# Substitutions in a minibinder against an HdeA/HdeB family protein

The target is an HdeA/HdeB family protein from Alphaproteobacteria.

Target sequence: MPRKCVCVALVAVFALAASRSTHAQVTVDVTKVNCDQFVHHKISEPRLIAAWLSGYYSAKRNNRMIDLQTFEENMSKVQNFCSDEKNFKVPVMKAVEQVLGKGN

Starting binder sequence: GREAASFLSRRFLEELSEEEQIALLHGFRAGVAESADEDNLENAEEYVAEFAEMAAESDNEDFREAVEELEEEIEEARRRARRRRRRRAQ

Predicted complex (target, then binder):
């Protein structure tokens, strides 16, 4: 595929930018997201982070996947906790454990 | 088991956007990678069977790839569990 040597170089630059945009939003390491980043959308939309967490705890805790109402209620509780300025530096996963895990 | 996973996982995922579904699968994969418990692995396999059925119906390449990566993570988890059992039996 002769034209692809030159096009591969250009495609690689274009594909890198496109791939990075797509993966950056979905593959962000949620274990490093803090409350400030979560409630202020600094990394990604809160629903994407919450969806990631739902999958994570379903696999790790043997939990059945929750319904949409419970998912949204749990997200709201964590957002409320994370909106308090004293909690901004708290990792979002620790916030989840404090708000949902020990009480449940 | 399989019907319970089908009821919750498919119905729940249908309420999410495709991007949110993919994020959930990435989180699920991370949970499998961090779990060594064989009971957790068995439950995860039931979910992944449903995700694979959804992937077979999906035109979204990122969704299908996320499921394939998850299937690979399950196989790796099985290998780790078998190695632990053999070491304990020595």
């Amino acid at each position: 595929m002769p034209r692809k040597c030159v096009c591969v170089a250009l495609v690689a630059v274009f594909a890198l930018a496109a791939s990075r945009s797509t993966h950056a939003q979905v593959t962000v390491d949620v274990t490093k997201v803090n409350c400030d980043q979560f409630v202020h959308h600094k990394i990604s939309e809160p629903r994407l982070i919450a969806a990631w967490l739902s999958g994570y705890y379903s696999a790790k805790r043997n939990n059945r996947m929750i319904d949409l109402q419970t998912f949204e209620e749990n997200m709201s509780k964590v957002q409320n906790f994370c909106s308090d300025e004293k909690n901004f530096k708290v990792p979002v996963m620790k916030a989840v454990e404090q708000v949902l895990g020990k009480g449940n | 088991g399989r019907e319970a996973a089908s009821f919750l996982s498919r119905r729940f995922l249908e309420e999410l956007s495709e991007e949110e579904q993919i994020a959930l699968l990435h989180g699920f994969r991370a949970g499998v990678a961090e779990s060594a418990d064989e009971d957790n692995l068995e439950n995860a396999e039931e979910y992944v069977a449903e995700f694979a059925e959804m992937a077979a119906e999906s035109d979204n390449e990122d969704f299908r790839e996320a499921v394939e990566e998850l299937e690979e993570e399950i196989e790796e988890a099985r290998r780790r569990a078998r190695r632990r059992r053999r070491r304990r039996a020595q």

All structures and outcomes here are computed rather than measured, so real binding may differ.

## E19Q

E19Q leaves predicted affinity essentially unchanged. Glu19, in binder helix 2, rests against the target's Leu48, while glutamine only grazes it. Neither that contact nor the negative charge appears to matter much. The starting design remains the parent.

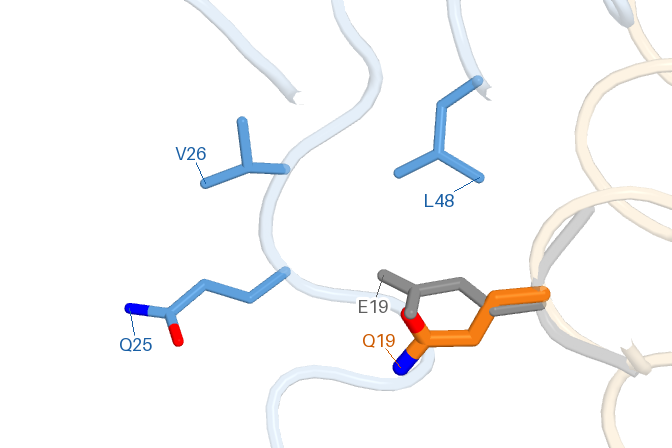
E19Q near the target's Gln25, Val26 and Leu48, with the old side chain gray, the new one orange and target residues blue. In every panel, a dashed line is a polar contact in that particular model; the text counts only contacts that most of the models share.

## S9T/F12N/A30E/D62G

Computed binding goes down with S9T/F12N/A30E/D62G. In binder helix 1, Phe12 lies across the target's Met65, Ile66, Asp67, Leu68 and Phe71, whereas the small, polar asparagine reaches only Leu68. Thr9 loses serine's faint contact with target Met65, and the binder settles differently.

Glu30 in helix 2 still meets target Trp52 and Tyr56, and position 62 in helix 4 stays off the interface. Losing the aromatic ring is a plausible cause, though no mutant isolates it.

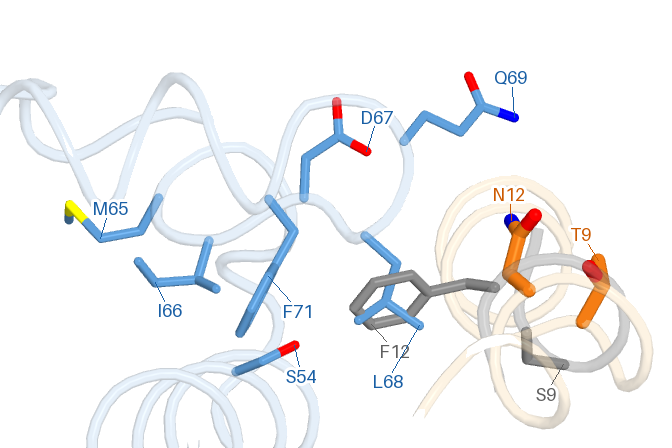
F12N and S9T beside the target's Met65, Ile66, Asp67, Leu68 and Phe71.

## E19Q/E20K/L24M/Y47N

Predicted affinity decreases for E19Q/E20K/L24M/Y47N. In binder helix 2, Lys20 cannot keep glutamate's salt bridge to target Arg47, and Met24 retains only Ala51 of leucine's target partners, losing Gly55 and Met65. In helix 3, Asn47 gives up tyrosine's contacts with target Arg64 and Met65, including a backbone hydrogen bond. E19Q was neutral alone, so suspicion falls on the other three.

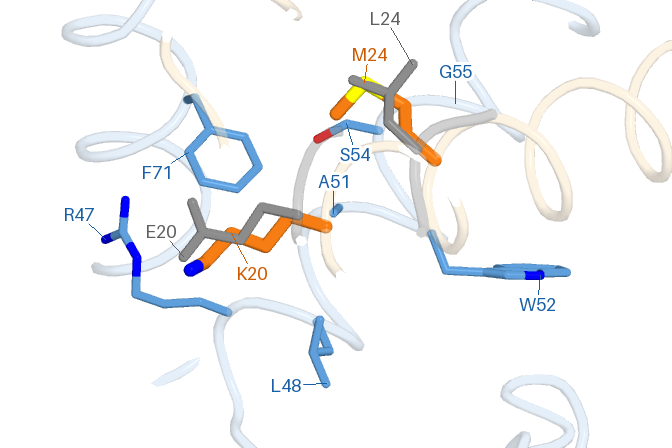
L24M and E20K with the target's Arg47, Leu48, Ala51 and Gly55.

## E34H

With E34H, computed binding holds about level. Glu34 in binder helix 2 hydrogen-bonds to target Tyr56 and forms a salt bridge with Lys60, while histidine only brushes both. These polar links may contribute little, perhaps because water competes for them. The parent stays the same.

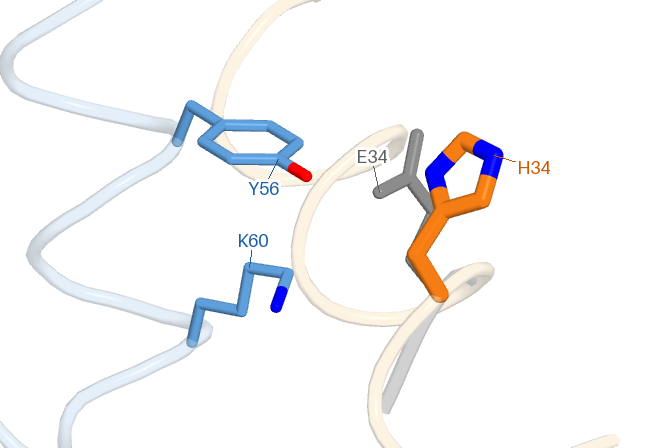
E34H next to the target's Tyr56 and Lys60.

## L8Y/V32L/E34Q/Y47N

L8Y/V32L/E34Q/Y47N makes no clear difference to predicted affinity. In binder helix 1, Leu8 hardly reaches the target, but tyrosine hydrogen-bonds to its Ser54, Ser58 and Gly55 backbone and leans on Ile66. Meanwhile, Asn47 again loses contact, Gln34 touches target Tyr56 without the polar links, and Leu32 in helix 2 remains marginal.

Gains and losses may cancel. Binder residues 12, 24 and 28 also lose target Met65, so those contacts are not always decisive. The mutant is not kept.

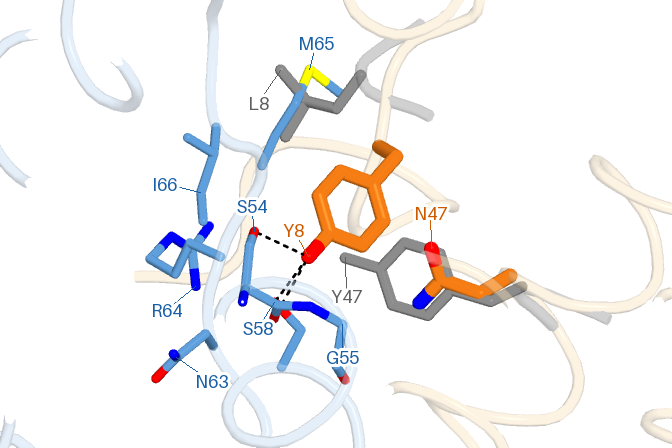
L8Y and Y47N around the target's Ser54, Gly55, Ser58, Arg64, Met65 and Ile66.

## L16I

Computed binding stays much the same after L16I, and the parent is retained. This binder residue sits in the loop between helices 1 and 2, where both isomers merely skim target Arg47 and Leu68. Such a peripheral site seems to tolerate a change in branching.

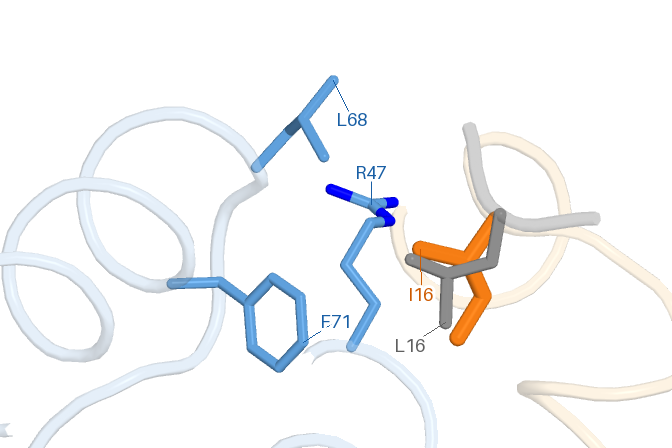
L16I near the target's Arg47, Leu68 and Phe71.

## L8N/E18Y/E46M/Y47R

Predicted affinity increases with L8N/E18Y/E46M/Y47R. In binder helix 3, Arg47 trades tyrosine's contacts with target Arg64 and Met65 for hydrogen bonds to the backbone of Ser58 and Asn63. Arginine's long reach and multiple donors suit exposed carbonyls.

The binder's Asn8, Tyr18 (helix 2) and Met46 (helix 3) make no lasting target contact, and helix 3 loses some contacts with target Asn62 and Met65. The arginine is the likeliest contributor, but it is not tested alone. All four substitutions enter the new parent.

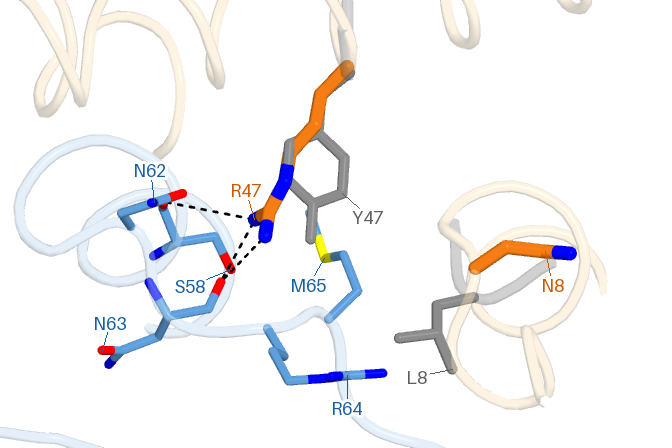
Y47R and L8N by the target's Ser58, Asn63, Arg64 and Met65.

## L24N

L24N makes computed binding go down. Leu24 in binder helix 2 covers target Ala51 and Gly55, whose tiny side chains leave room for a hydrophobic partner. Asparagine hydrogen-bonds to the Ala51 backbone but loses Gly55, and the binder's Arg47 loses both backbone hydrogen bonds. One new polar bond apparently cannot replace a good nonpolar fit.

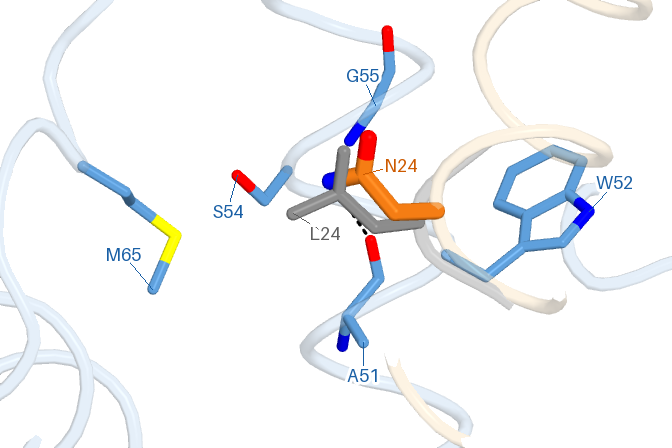
L24N against the target's Ala51, Gly55 and Met65.

## E15R/E20R/H26L/N43Y

For E15R/E20R/H26L/N43Y, predicted affinity decreases sharply. Binder Arg20 puts a positive charge beside target Arg47, a likely repulsion despite a new salt bridge to target Glu72. Arg15 in helix 1 loses target Leu68, and Leu26 in helix 2 loses histidine's contact with target Val26.

Tyr43 in helix 3 adds target Asn63 to its Asn62 contact, but the binder moves and its Phe12 leaves target residues 65 to 67. Several of these changes could share the blame.

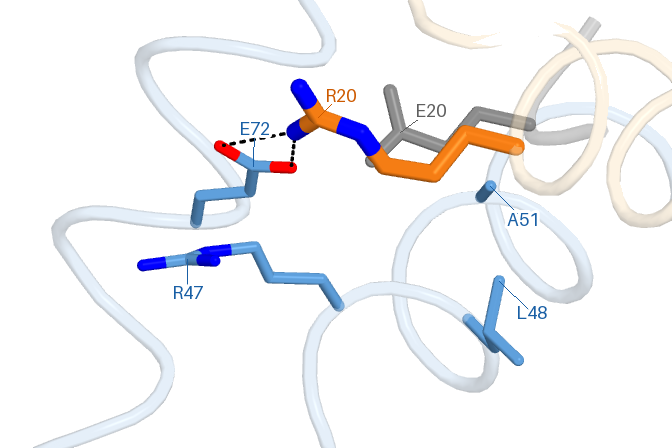
E20R among the target's Arg47, Leu48, Ala51 and Glu72.

## A4G/E20L/F28M/E34A

Computed binding goes down steeply with A4G/E20L/F28M/E34A. Phe28 in binder helix 2 spans target Gly55, Ser58, Ala59 and Met65, while methionine keeps only Gly55. This shallow surface probably suits a broad ring.

Leu20 still touches target Arg47 but has no salt bridge, and Ala34 loses polar links that seemed dispensable earlier. Gly4 lies off the interface, though glycine could loosen helix 1. Positions 20 and 28 are the main suspects.

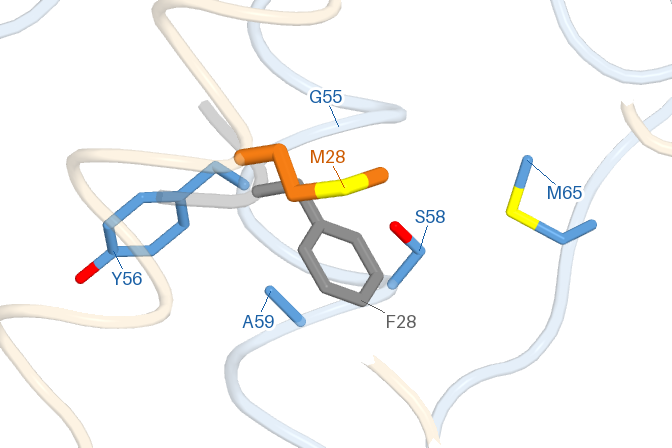
F28M facing the target's Gly55, Ser58, Ala59 and Met65.

## A30P

A30P brings a large decrease in predicted affinity. Proline touches target Trp52 and Tyr56 just as alanine does, but it lacks the amide hydrogen needed within binder helix 2 and probably distorts the backbone. Consistent with that, the binder repositions and its Asn40 loses a hydrogen bond to the target's Lys60 backbone.

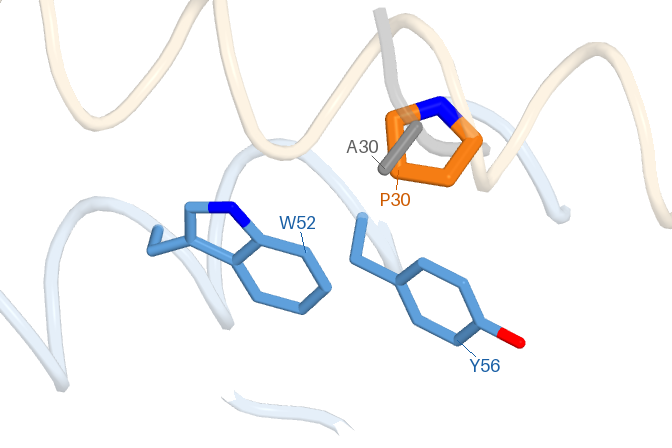
A30P beside the target's Trp52 and Tyr56.

## G31A

Computed binding goes up with G31A. Gly31 in binder helix 2 scarcely reaches target Tyr56, Ala59 and Lys60, whereas alanine's methyl group nestles against all three. It likely fills a small gap, and alanine also favors a helix more than glycine does. Although a few neighboring contacts fade, binder Arg47 gains one with target Arg64. This mutant becomes the parent.

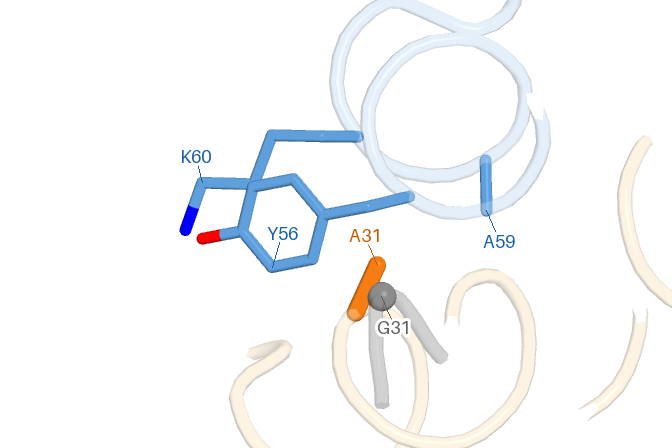
G31A with the target's Tyr56, Ala59 and Lys60.

## N8Y/N43Y/R47Y/F51V

Predicted affinity decreases when N8Y/N43Y/R47Y/F51V is introduced. Binder Tyr8 gains contact with target Met65, and Tyr43 hydrogen-bonds to target Ser58 and the Asn63 backbone. However, Tyr47 loses arginine's hold on target Asn63 and Arg64, and Val51 in helix 3 falls short of the Met65 that phenylalanine reached. The losses seem to outweigh the new bonds, though their shares are unknown.

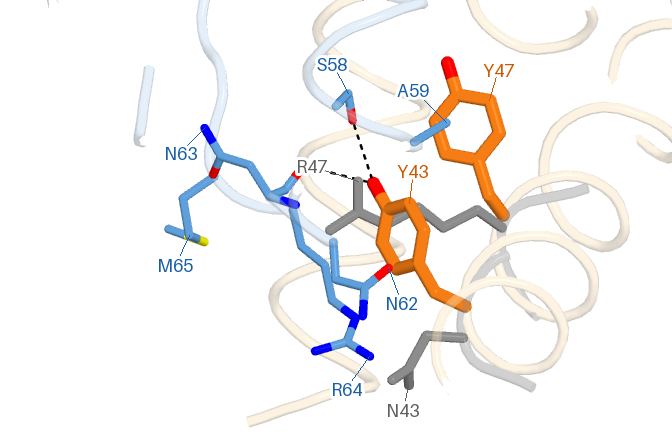
N43Y and R47Y along the target's Ser58, Ala59, Asn62, Asn63 and Arg64.

## F12Y/E20K/A30V/F51L

F12Y/E20K/A30V/F51L sends computed binding far down. Binder Tyr12 loses target Ile66 and Phe71 and only grazes Asp67 and Leu68, perhaps because its hydroxyl fits poorly there. Lys20 again replaces the salt bridge to target Arg47 with a like charge, and Leu51 misses target Met65. Val30 adds a contact with target Tyr56, but the binder as a whole is displaced. No single substitution can be assigned the drop.

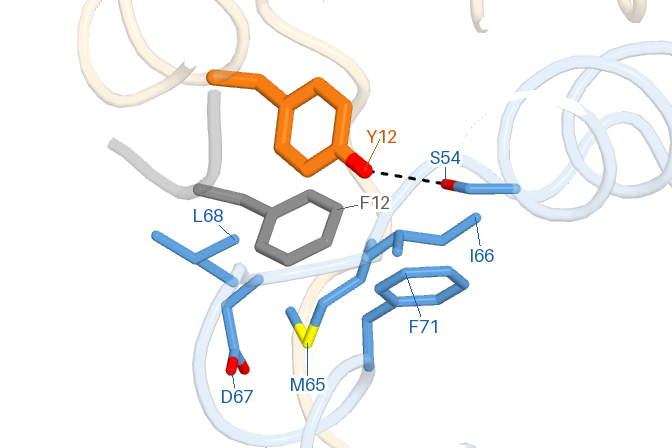
F12Y near the target's Ile66, Asp67, Leu68 and Phe71.

## H26N

Predicted affinity decreases markedly with H26N. In binder helix 2, both histidine and asparagine make only glancing contact with target Trp52, so the local contacts do not explain the result. Binder Leu24, Phe28 and Ala31 each lose a target contact, which may reflect subtly altered seating of the helix.

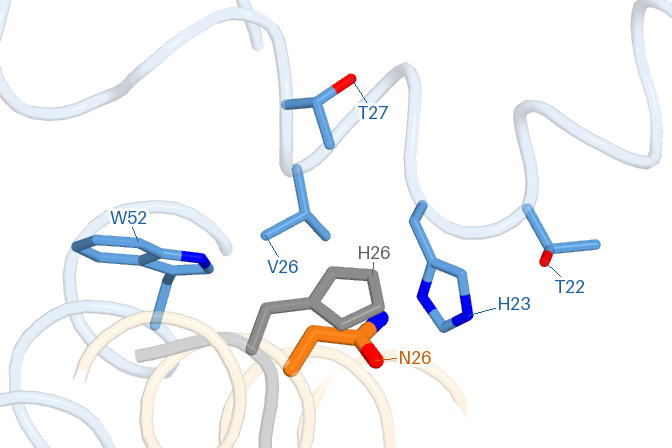
H26N near the target's Val26 and Trp52.

## G27H

With G27H, computed binding goes down drastically, and no reliable bound arrangement emerges. Gly27 in binder helix 2 lies right by target Trp52, Gly55 and Tyr56. The helices probably approach too closely here to admit a ring, although the mutant offers no dependable contacts to confirm that.

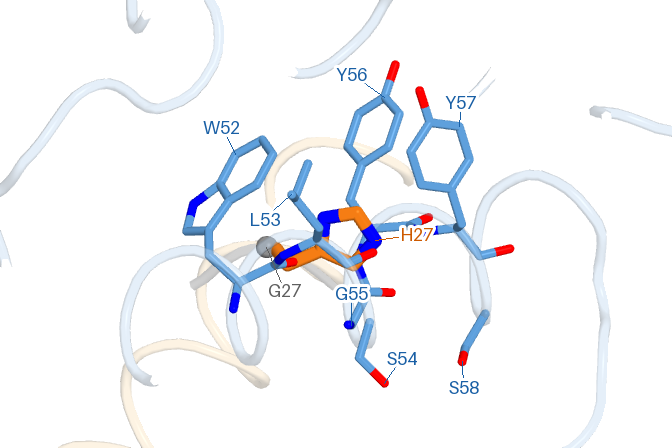
G27H laid onto the parent's pose, beside the target's Trp52, Gly55 and Tyr56.

## S9I

S9I produces a steep decrease in predicted affinity. Ser9 in binder helix 1 touches target Met65, but isoleucine does not. The binder shifts, and its Leu24 and Phe28 also lose Met65. The earlier mutant containing Thr9 shifted too, suggesting that β-branched side chains fit badly here.

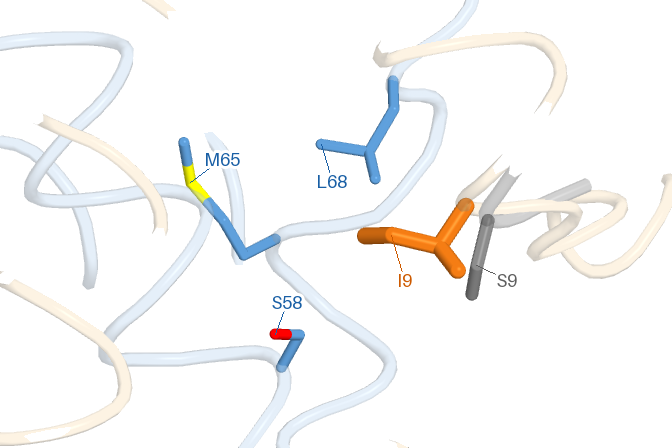
S9I near the target's Ser58, Met65 and Leu68.

## The final design and what the target wants

The best design overall is L8N/E18Y/E46M/Y47R/G31A, with higher predicted affinity than the start and a confidently modelled interface.

Final binder sequence: GREAASFNSRRFLEELSYEEQIALLHGFRAAVAESADEDNLENAEMRVAEFAEMAAESDNEDFREAVEELEEEIEEARRRARRRRRRRAQ

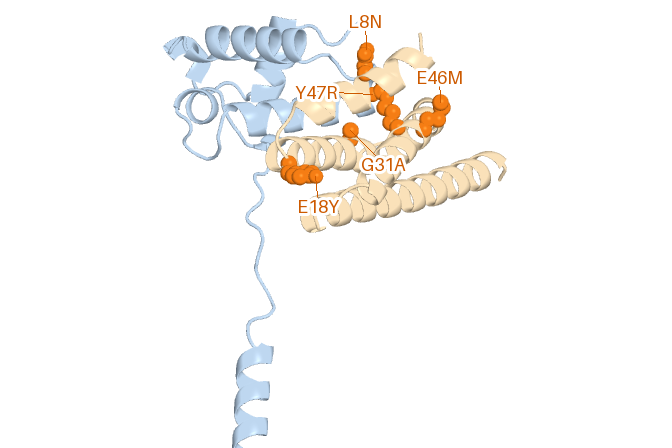
The final complex, with the target pale blue, the binder pale orange and side chains that differ from the start as orange spheres.

The predictions favor a binder whose helix 2 fits closely along the target helix from Arg47 to Lys60. That means leucine at binder position 24 and phenylalanine at 28 over the target's small residues, glycine at 27, and alanine at 31 to fill the gap. Glu20 complements target Arg47, and every mutant replacing it has lower computed binding, though always alongside other substitutions. His26 is worth keeping for reasons that remain unclear.

Around the target's following loop, the predictions favor binder Phe12 against Ile66, Leu68 and Phe71, a small Ser9 beside Met65, and probably Phe51 on Met65 and arginine at 47 to reach the backbone. Binder positions 16, 19 and 34 tolerate the single substitutions tried.

The things to avoid are positive charge at binder position 20, a polar residue at 24, bulk at 27, proline at 30 and β-branching at 9. Extra hydrogen bonds do not raise predicted affinity in these mutants when they come at the expense of that close fit.